# Interface review of a minibinder for a YbjN domain-containing protein

The target is a YbjN domain-containing protein from unclassified Chloroflexota.

Target sequence: MARIGDWLRELGLDPGPAAVREEVTSWDLFCDSRRRPRVPVTVIAAPGVACVLWVHYAPPLGDAFRRSYRRLLRWNDEFPFVKFALAEDDRPILAAELPLETLDRDRLGEALARLLAVCDLLVDETEGWIWPGGQRPPPPAWPSAGTALIDRYAPGLGELAESPGEGHPPTAR

Starting binder sequence: SPDEEELESIERRYEKARENGNDPAAMAAVINALTRFIRRSDDPELKQRAYRLFLRAIRAYFTRRQ

This is the structural model for those sequences.
């Protein structure tokens, strides 16, 4: 339990204080991916059950985005070990669940790297969801914590580690 | 079975919490009950059923944060 907070810090992340709720502990943090600043993440640990990683992917989707739900389902089929879901208010969540009894820093780091790599891969296609007012922020300063995390775990990510920004240096060429 | 009856009781508590606007205290109690149930159950089908509800309850509880 307390080790997860320490692991997050060792991975270069800045979790808030652990929130303990009897059987469950959680951490909230913001991660810079390669291309998205301040991706909101919640880490939830329930001993004997799971460690759940939740990226709060975008604000609630309105009814006008029904075609987007088909795309979420196709992406769930395409990307192993992660899934999109909808929160109660139709907010898209990108999630992973890990067995807690075998969890260590590297398994946690690889799962986070995978989630951030998917965020990077899909950011252009989903920017209208993420920033519905059309004000997409500049990407994080390079290298970001997400760059370091994805690079660290690249062997386990396969083609996800080759995100569109991988062959593009921070300065345009 | 007694385990199935217990899970059905937790499921009803979840639905009541949902009907009461996802009351945070009630949802937290459901999450705790599901965690304990999953930990001690030996029935794979009941564990999976409980786990699915656990994810729904977590989603209701944690994504409502201000």
């Amino acid at each position: 339990m307390a080790r997860i907070g320490d692991w997050l810090r060792e991975l270069g992340l800045d979790p808030g204080p652990a929130a303990v709720r009897e059987e469950v502990t959680s951490w909230d943090l913001f991660c810079d991916s390669r291309r998205r600043p301040r991706v909101p993440v919640t880490v939830i640990a329930a001993p004997g059950v799971a460690c759940v990683l939740w990226v709060h992917y975008a604000p609630p989707l309105g009814d006008a985005f029904r075609r987007s739900y088909r795309r979420l389902l196709r992406w769930n089929d395409e990307f192993p070990f992660v899934k999109f879901a909808l929160a109660e208010d139709d907010r898209p969540i990108l999630a992973a669940e890990l067995p807690l009894e075998t969890l260590d820093r590297d398994r946690l780091g690889e799962a986070l790297a995978r989630l951030l790599a998917v965020c990077d891969l899909l950011v252009d296609e989903t920017e209208g969801w993420i920033w519905p007012g059309g004000q997409r922020p500049p990407p994080p300063a390079w290298p970001s914590a997400g760059t370091a995390l994805i690079d660290r775990y690249a062997p386990g990510l396969g083609e996800l580690a080759e995100s569109p920004g991988e062959g593009h240096p921070p300065t345009a060429r | 079975s007694p385990d199935e009856e217990e899970l059905e009781s937790i499921e009803r508590r979840y639905e009541k919490a949902r009907e009461n606007g996802n009351d945070p205290a009630a949802m937290a109690a459901v999450i705790n009950a599901l965690t304990r149930f999953i930990r001690r159950s030996d029935d794979p089908e009941l564990k999976q059923r409980a786990y699915r509800l656990f994810l729904r309850a977590i989603r209701a509880y944690f994504t409502r944060r201000q």

All structures and outcomes below were computed, and none was measured in an experiment.

## The target's E22–E23 loop and E97

Trial 1 made the binder substitutions R39->E and L55->F, and predicted affinity fell relative to the starting design, which remained the reference. R39 had formed a salt bridge with target E23 and a hydrogen bond to the target's P47 backbone, while L55 lay against target E97. The variant could not be placed reliably, but a glutamate facing E23 would be expected to repel it.

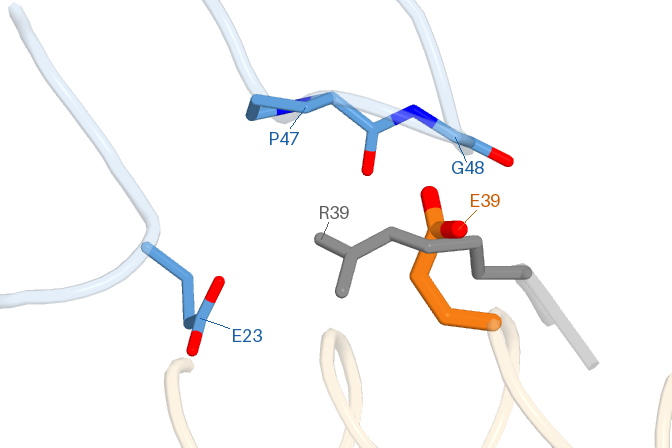
R39->E near target E23, P47 and G48, with the old side chain gray, the new one orange and target residues blue. Dashes in these pictures mark polar contacts in a single prediction; the discussion ignores those that don't recur across predictions.

Trial 2 paired N32->R with R39->V. Predicted affinity fell sharply, and both were dropped. Binder N32 had hydrogen-bonded to target E22 and the E23 backbone. No dependable complex emerged, possibly because both substitutions disturbed the hold on the same acidic loop.

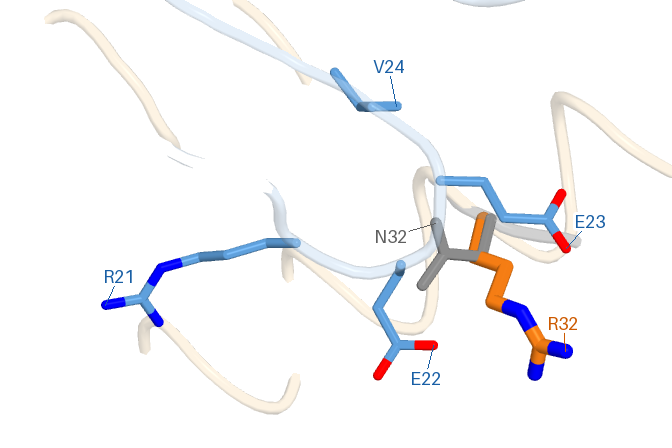
N32->R beside target R21, E22, E23 and V24.

With L55->R alone, trial 3 left predicted affinity about level and the reference unchanged. The arginine kept leucine's contact with target E97 and added a salt bridge to it. It also approached target K83, whose like charge may have offset the benefit.

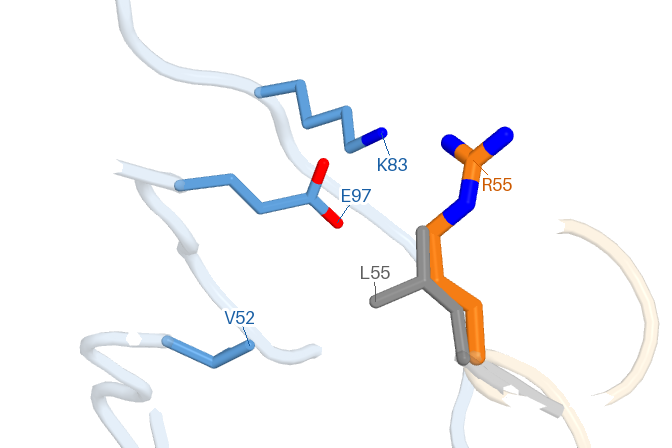
L55->R with target V52, K83 and E97.

## The target's strand surface and its edges

Trial 4 introduced F54->W, and predicted affinity rose. Phenylalanine had rested on target A46 and V49; tryptophan kept both and reached V52. The larger ring probably covered more of this hydrophobic patch, and the variant became the reference.

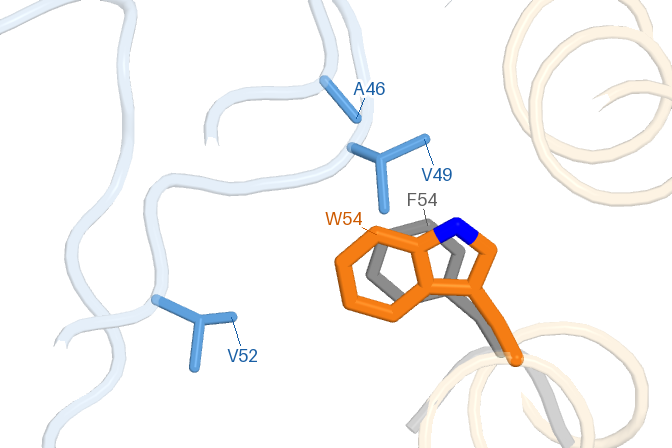
F54->W against target A46, V49 and V52.

Trial 5 combined N32->Q and Y61->V, which lowered predicted affinity and were not kept. Glutamine, one carbon longer than asparagine, still touched target E22 but lost the hydrogen bonds to the R21 and E23 backbone. Valine scarcely reached target R21, which tyrosine had both lain against and hydrogen-bonded to. Either loss could have mattered.

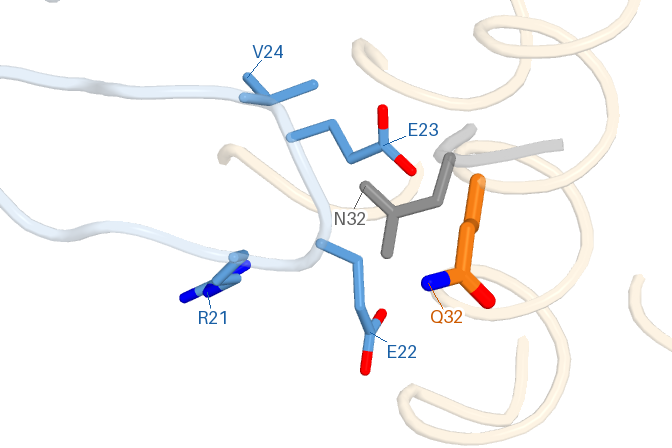
N32->Q next to target R21, E22, E23 and V24.

In trial 6, N32->D, R39->W and W54->V brought a steep fall in predicted affinity, so the reference stood. No reliable binding mode was found. The substitutions put a negative charge by the target's acidic loop, removed the salt bridge to target E23 and shrank the side chain over the hydrophobic patch; their effects could not be separated.

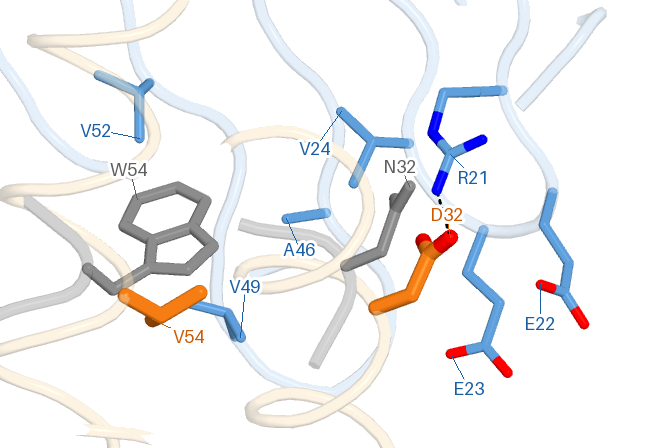
N32->D and W54->V with target R21–V24, A46, V49 and V52.

Trial 7 tried R59->K and A60->V. Predicted affinity rose, making this the reference. Binder R59 had contacted target W54 and I93, close to the like charge of K83. Lysine stayed on target W54, touched A87 and hydrogen-bonded to the L86 backbone, a plausible source of the gain. Binder V60, like alanine, only grazed target E88.

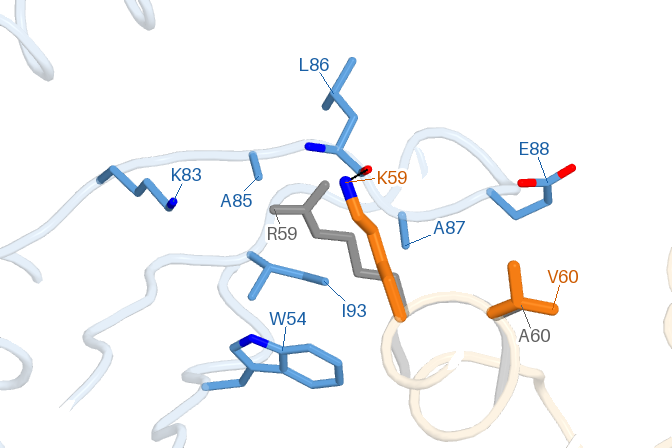
R59->K and A60->V among target W54, K83, A85–E88 and I93.

## Binder helix 2 and its surroundings

E15->R and A26->L, in trial 8, made no appreciable difference to predicted affinity and were set aside. Neither binder position, in helices 1 and 2 respectively, had a stable target contact before or after.

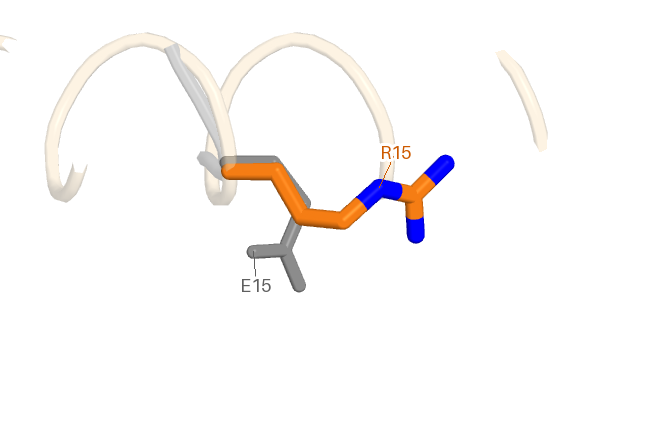
E15->R, with no target residue near enough to draw.

Trial 9 made A28->M and T35->A, and the resulting rise in predicted affinity gave a new reference. Methionine reached target R21, where alanine had made no lasting contact. Binder A35 gave up threonine's contact with target V49 but stayed on E23, while binder R39 settled against target P47 and G48. Longer reach at 28 or less bulk at 35 may have improved the fit.

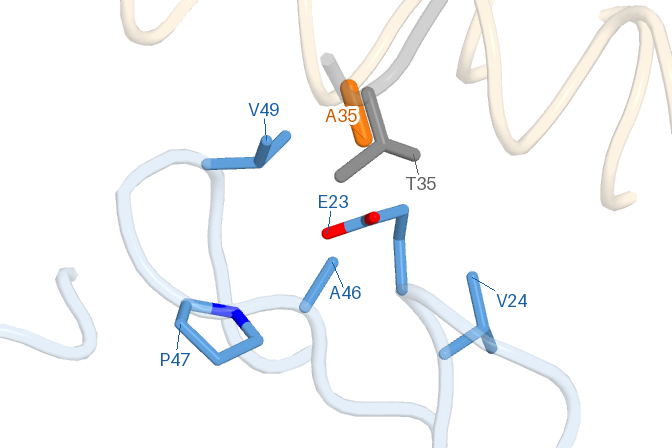
T35->A amid target E23, V24, A46, P47 and V49.

Predicted affinity held roughly steady with F37->L and S41->I in trial 10, and neither was retained. Old and new side chains alike lacked persistent target contacts, and small rearrangements elsewhere had little net effect.

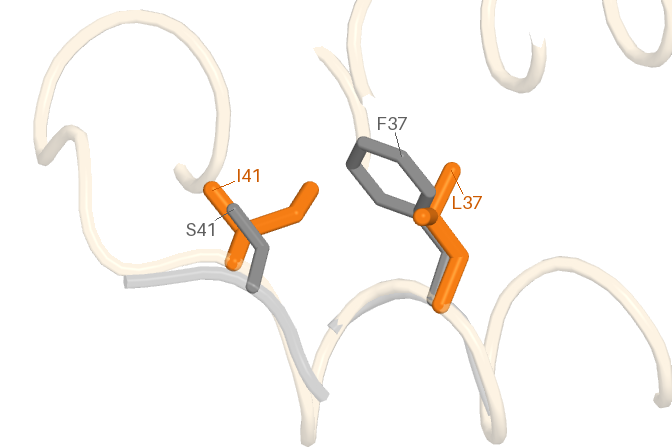
F37->L and S41->I, with no target residue close enough to show.

Trial 11 replaced N32->A and L55->A. Predicted affinity dropped steeply, leaving the reference in place. Binder A32 touched target E22 and V24 but could not supply asparagine's hydrogen bond to the E23 backbone, and binder A55 fell short of target E97. The binder shifted, and its R36 lost a salt bridge to target E23, suggesting that the removed side chains had helped position it.

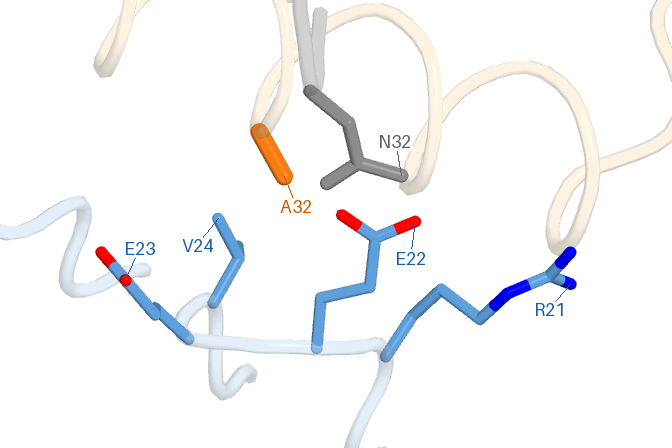
N32->A alongside target R21, E22, E23 and V24.

Trial 12, with I38->V and Y51->R, left predicted affinity much as it was and was not carried forward. Valine preserved isoleucine's contact with target V49. Tyrosine had lain on target V49 and A50 and hydrogen-bonded to E97; arginine instead bonded to the G48 backbone, perhaps an even trade.

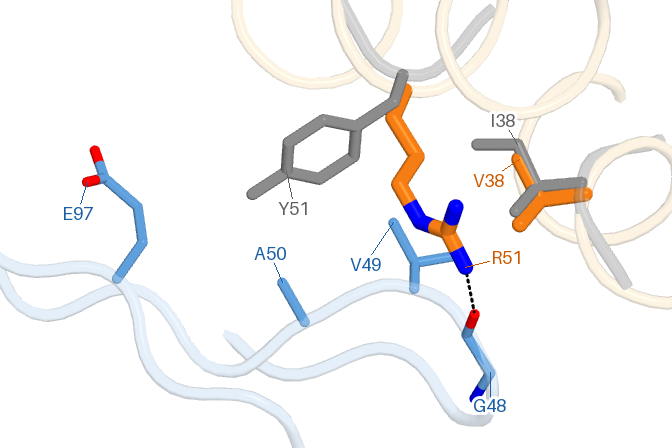
Y51->R and I38->V with target G48, V49, A50 and E97.

In trial 13, E19->A, N32->K and A35->T lowered predicted affinity greatly and were discarded. Binder position 19 had no regular target contact, and position 35 touched target E23 either way. Lysine lay against target R21, abandoning asparagine's contacts with E22 and E23. The lost backbone hydrogen bond seemed the likeliest cause, although it was not isolated.

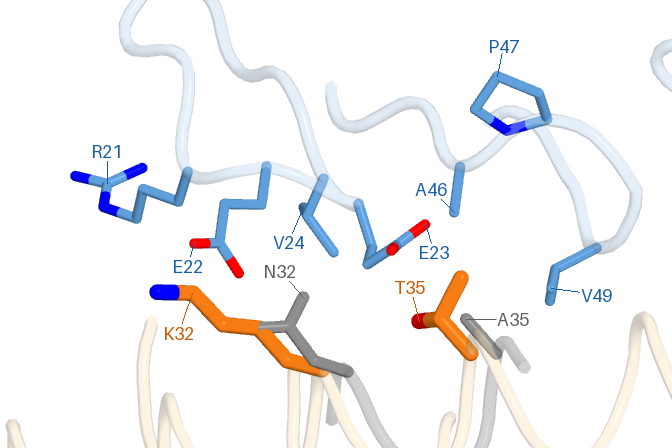
N32->K and A35->T near target R21–V24, A46, P47 and V49.

## Binder helix 3 and the target's P47–V49 turn

Trial 14 combined A26->M, R40->K and I58->A; predicted affinity rose, and the variant became the reference. Binder positions 26 and 40 remained without steady contacts. Binder I58 had pressed on target V52 and W54, whereas alanine only brushed target I44 and W54. Meanwhile binder W54, F62 and T63 gained contacts with target I44, T42 and H56, respectively. The smaller residue may have let its neighbors seat more closely.

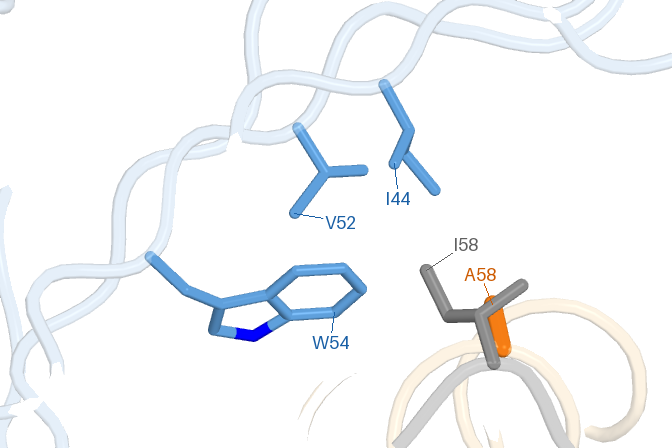
I58->A over target I44, V52 and W54.

Trial 15 introduced R39->D and L55->D. Predicted affinity fell a long way, and the reference was kept. The complex could not be modelled with confidence. The aspartates replaced the partners of target E23 and E97, so repulsion between like charges was a reasonable explanation.

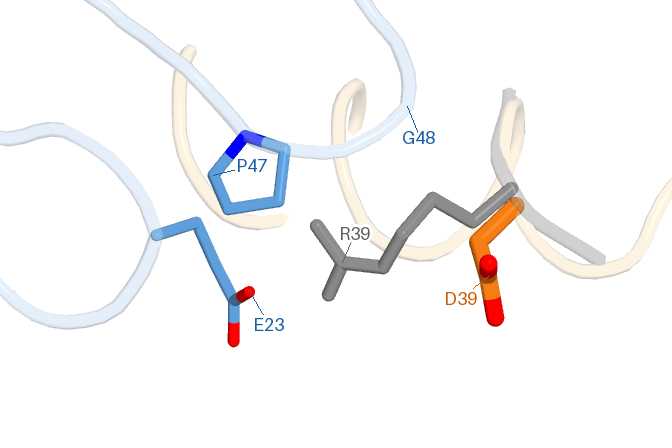
R39->D laid onto the earlier design's pose, with target E23, P47 and G48.

Y51->H, L55->Y and F62->M, in trial 16, produced a large fall in predicted affinity and were not adopted. Histidine kept tyrosine's contact with target V49 but lost A50 and the E97 hydrogen bond. Binder Y55 stayed on target E97 and added V52. Methionine retained target T42, I44 and W54 but missed V24 and S26, which phenylalanine had covered, and binder Y61 left target R21. Reduced aromatic coverage may have outweighed the additions.

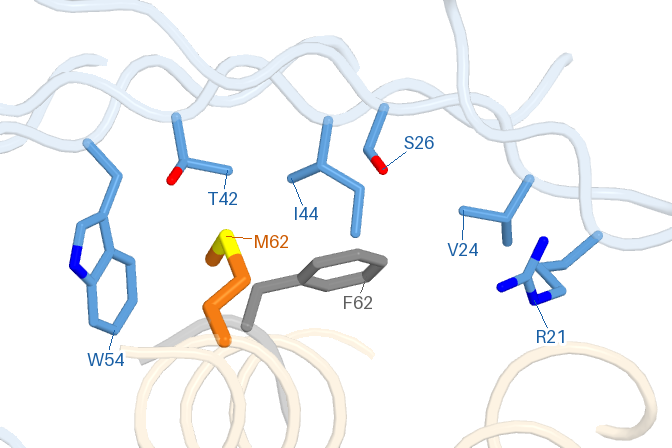
F62->M against target R21, V24, S26, T42, I44 and W54.

Trial 17 made A35->F and R65->Q, and predicted affinity fell markedly, so the reference did not change. Phenylalanine extended beyond target E23 to A46, P47 and V49, but binder R39 lost its hydrogen bond to the P47 backbone, suggesting crowding. Glutamine also forfeited binder R65's salt bridge with target D89.

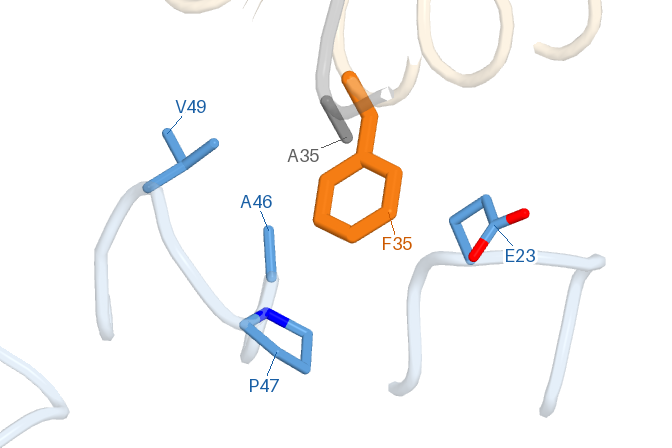
A35->F between target E23, A46, P47 and V49.

Trial 18 restored the starting residues through A58->I and K59->R. Predicted affinity fell, and both were left out. Isoleucine itself contacted target I44, V52 and W54 more fully than alanine, yet binder W54 lost target I44 and binder F62 lost target T42. Arginine lacked lysine's hydrogen bond to the target's L86 backbone. Both observations agreed with the readings of trials 7 and 14.

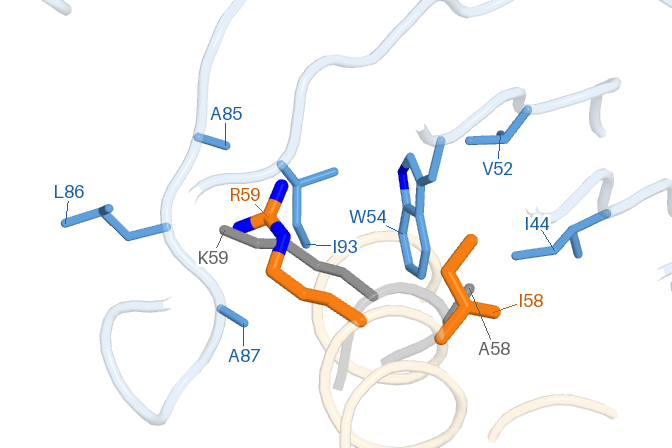
K59->R and A58->I with target I44, V52, W54, A85–A87 and I93.

## The resulting interface

The trial 14 design was the best overall, with a confidently modelled interface and predicted affinity far above the start. It carried A26->M, A28->M, T35->A, R40->K, F54->W, I58->A, R59->K and A60->V.

Final binder sequence: SPDEEELESIERRYEKARENGNDPAMMMAVINALARFIRKSDDPELKQRAYRLWLRAAKVYFTRRQ

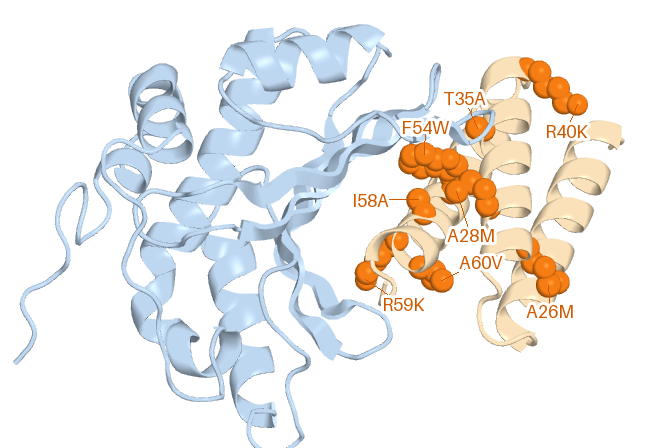
The whole final complex, with the target pale blue, the binder pale orange and side chains that differ from the start as orange spheres.

On binder helix 2, the predictions favored N32 for hydrogen bonds to the target's R21 and E23 backbone, with R36 and R39 pairing with the acidic E22–E23 loop. Every variant replacing N32 or R39 had lower predicted affinity, though each also carried other substitutions. M28 against target R21 and a small residue at 35 were favored as a pair.

On helix 3, they favored tryptophan at 54 over target I44, A46, V49 and V52, the only gain traced to a single substitution. The best model also used binder F62 across the target's strands, Y61 on target R21, K59 at the target's L86 backbone and a small residue at 58, with R65 just beyond the helix pairing with target D89. Leucine and arginine served about equally at 55, and positions 38 and 51 tolerated valine and arginine together.

The predictions argued against acidic side chains facing target E23 or E97, and against bulk at binder 35 or 58 that added its own contacts while its neighbors lost theirs.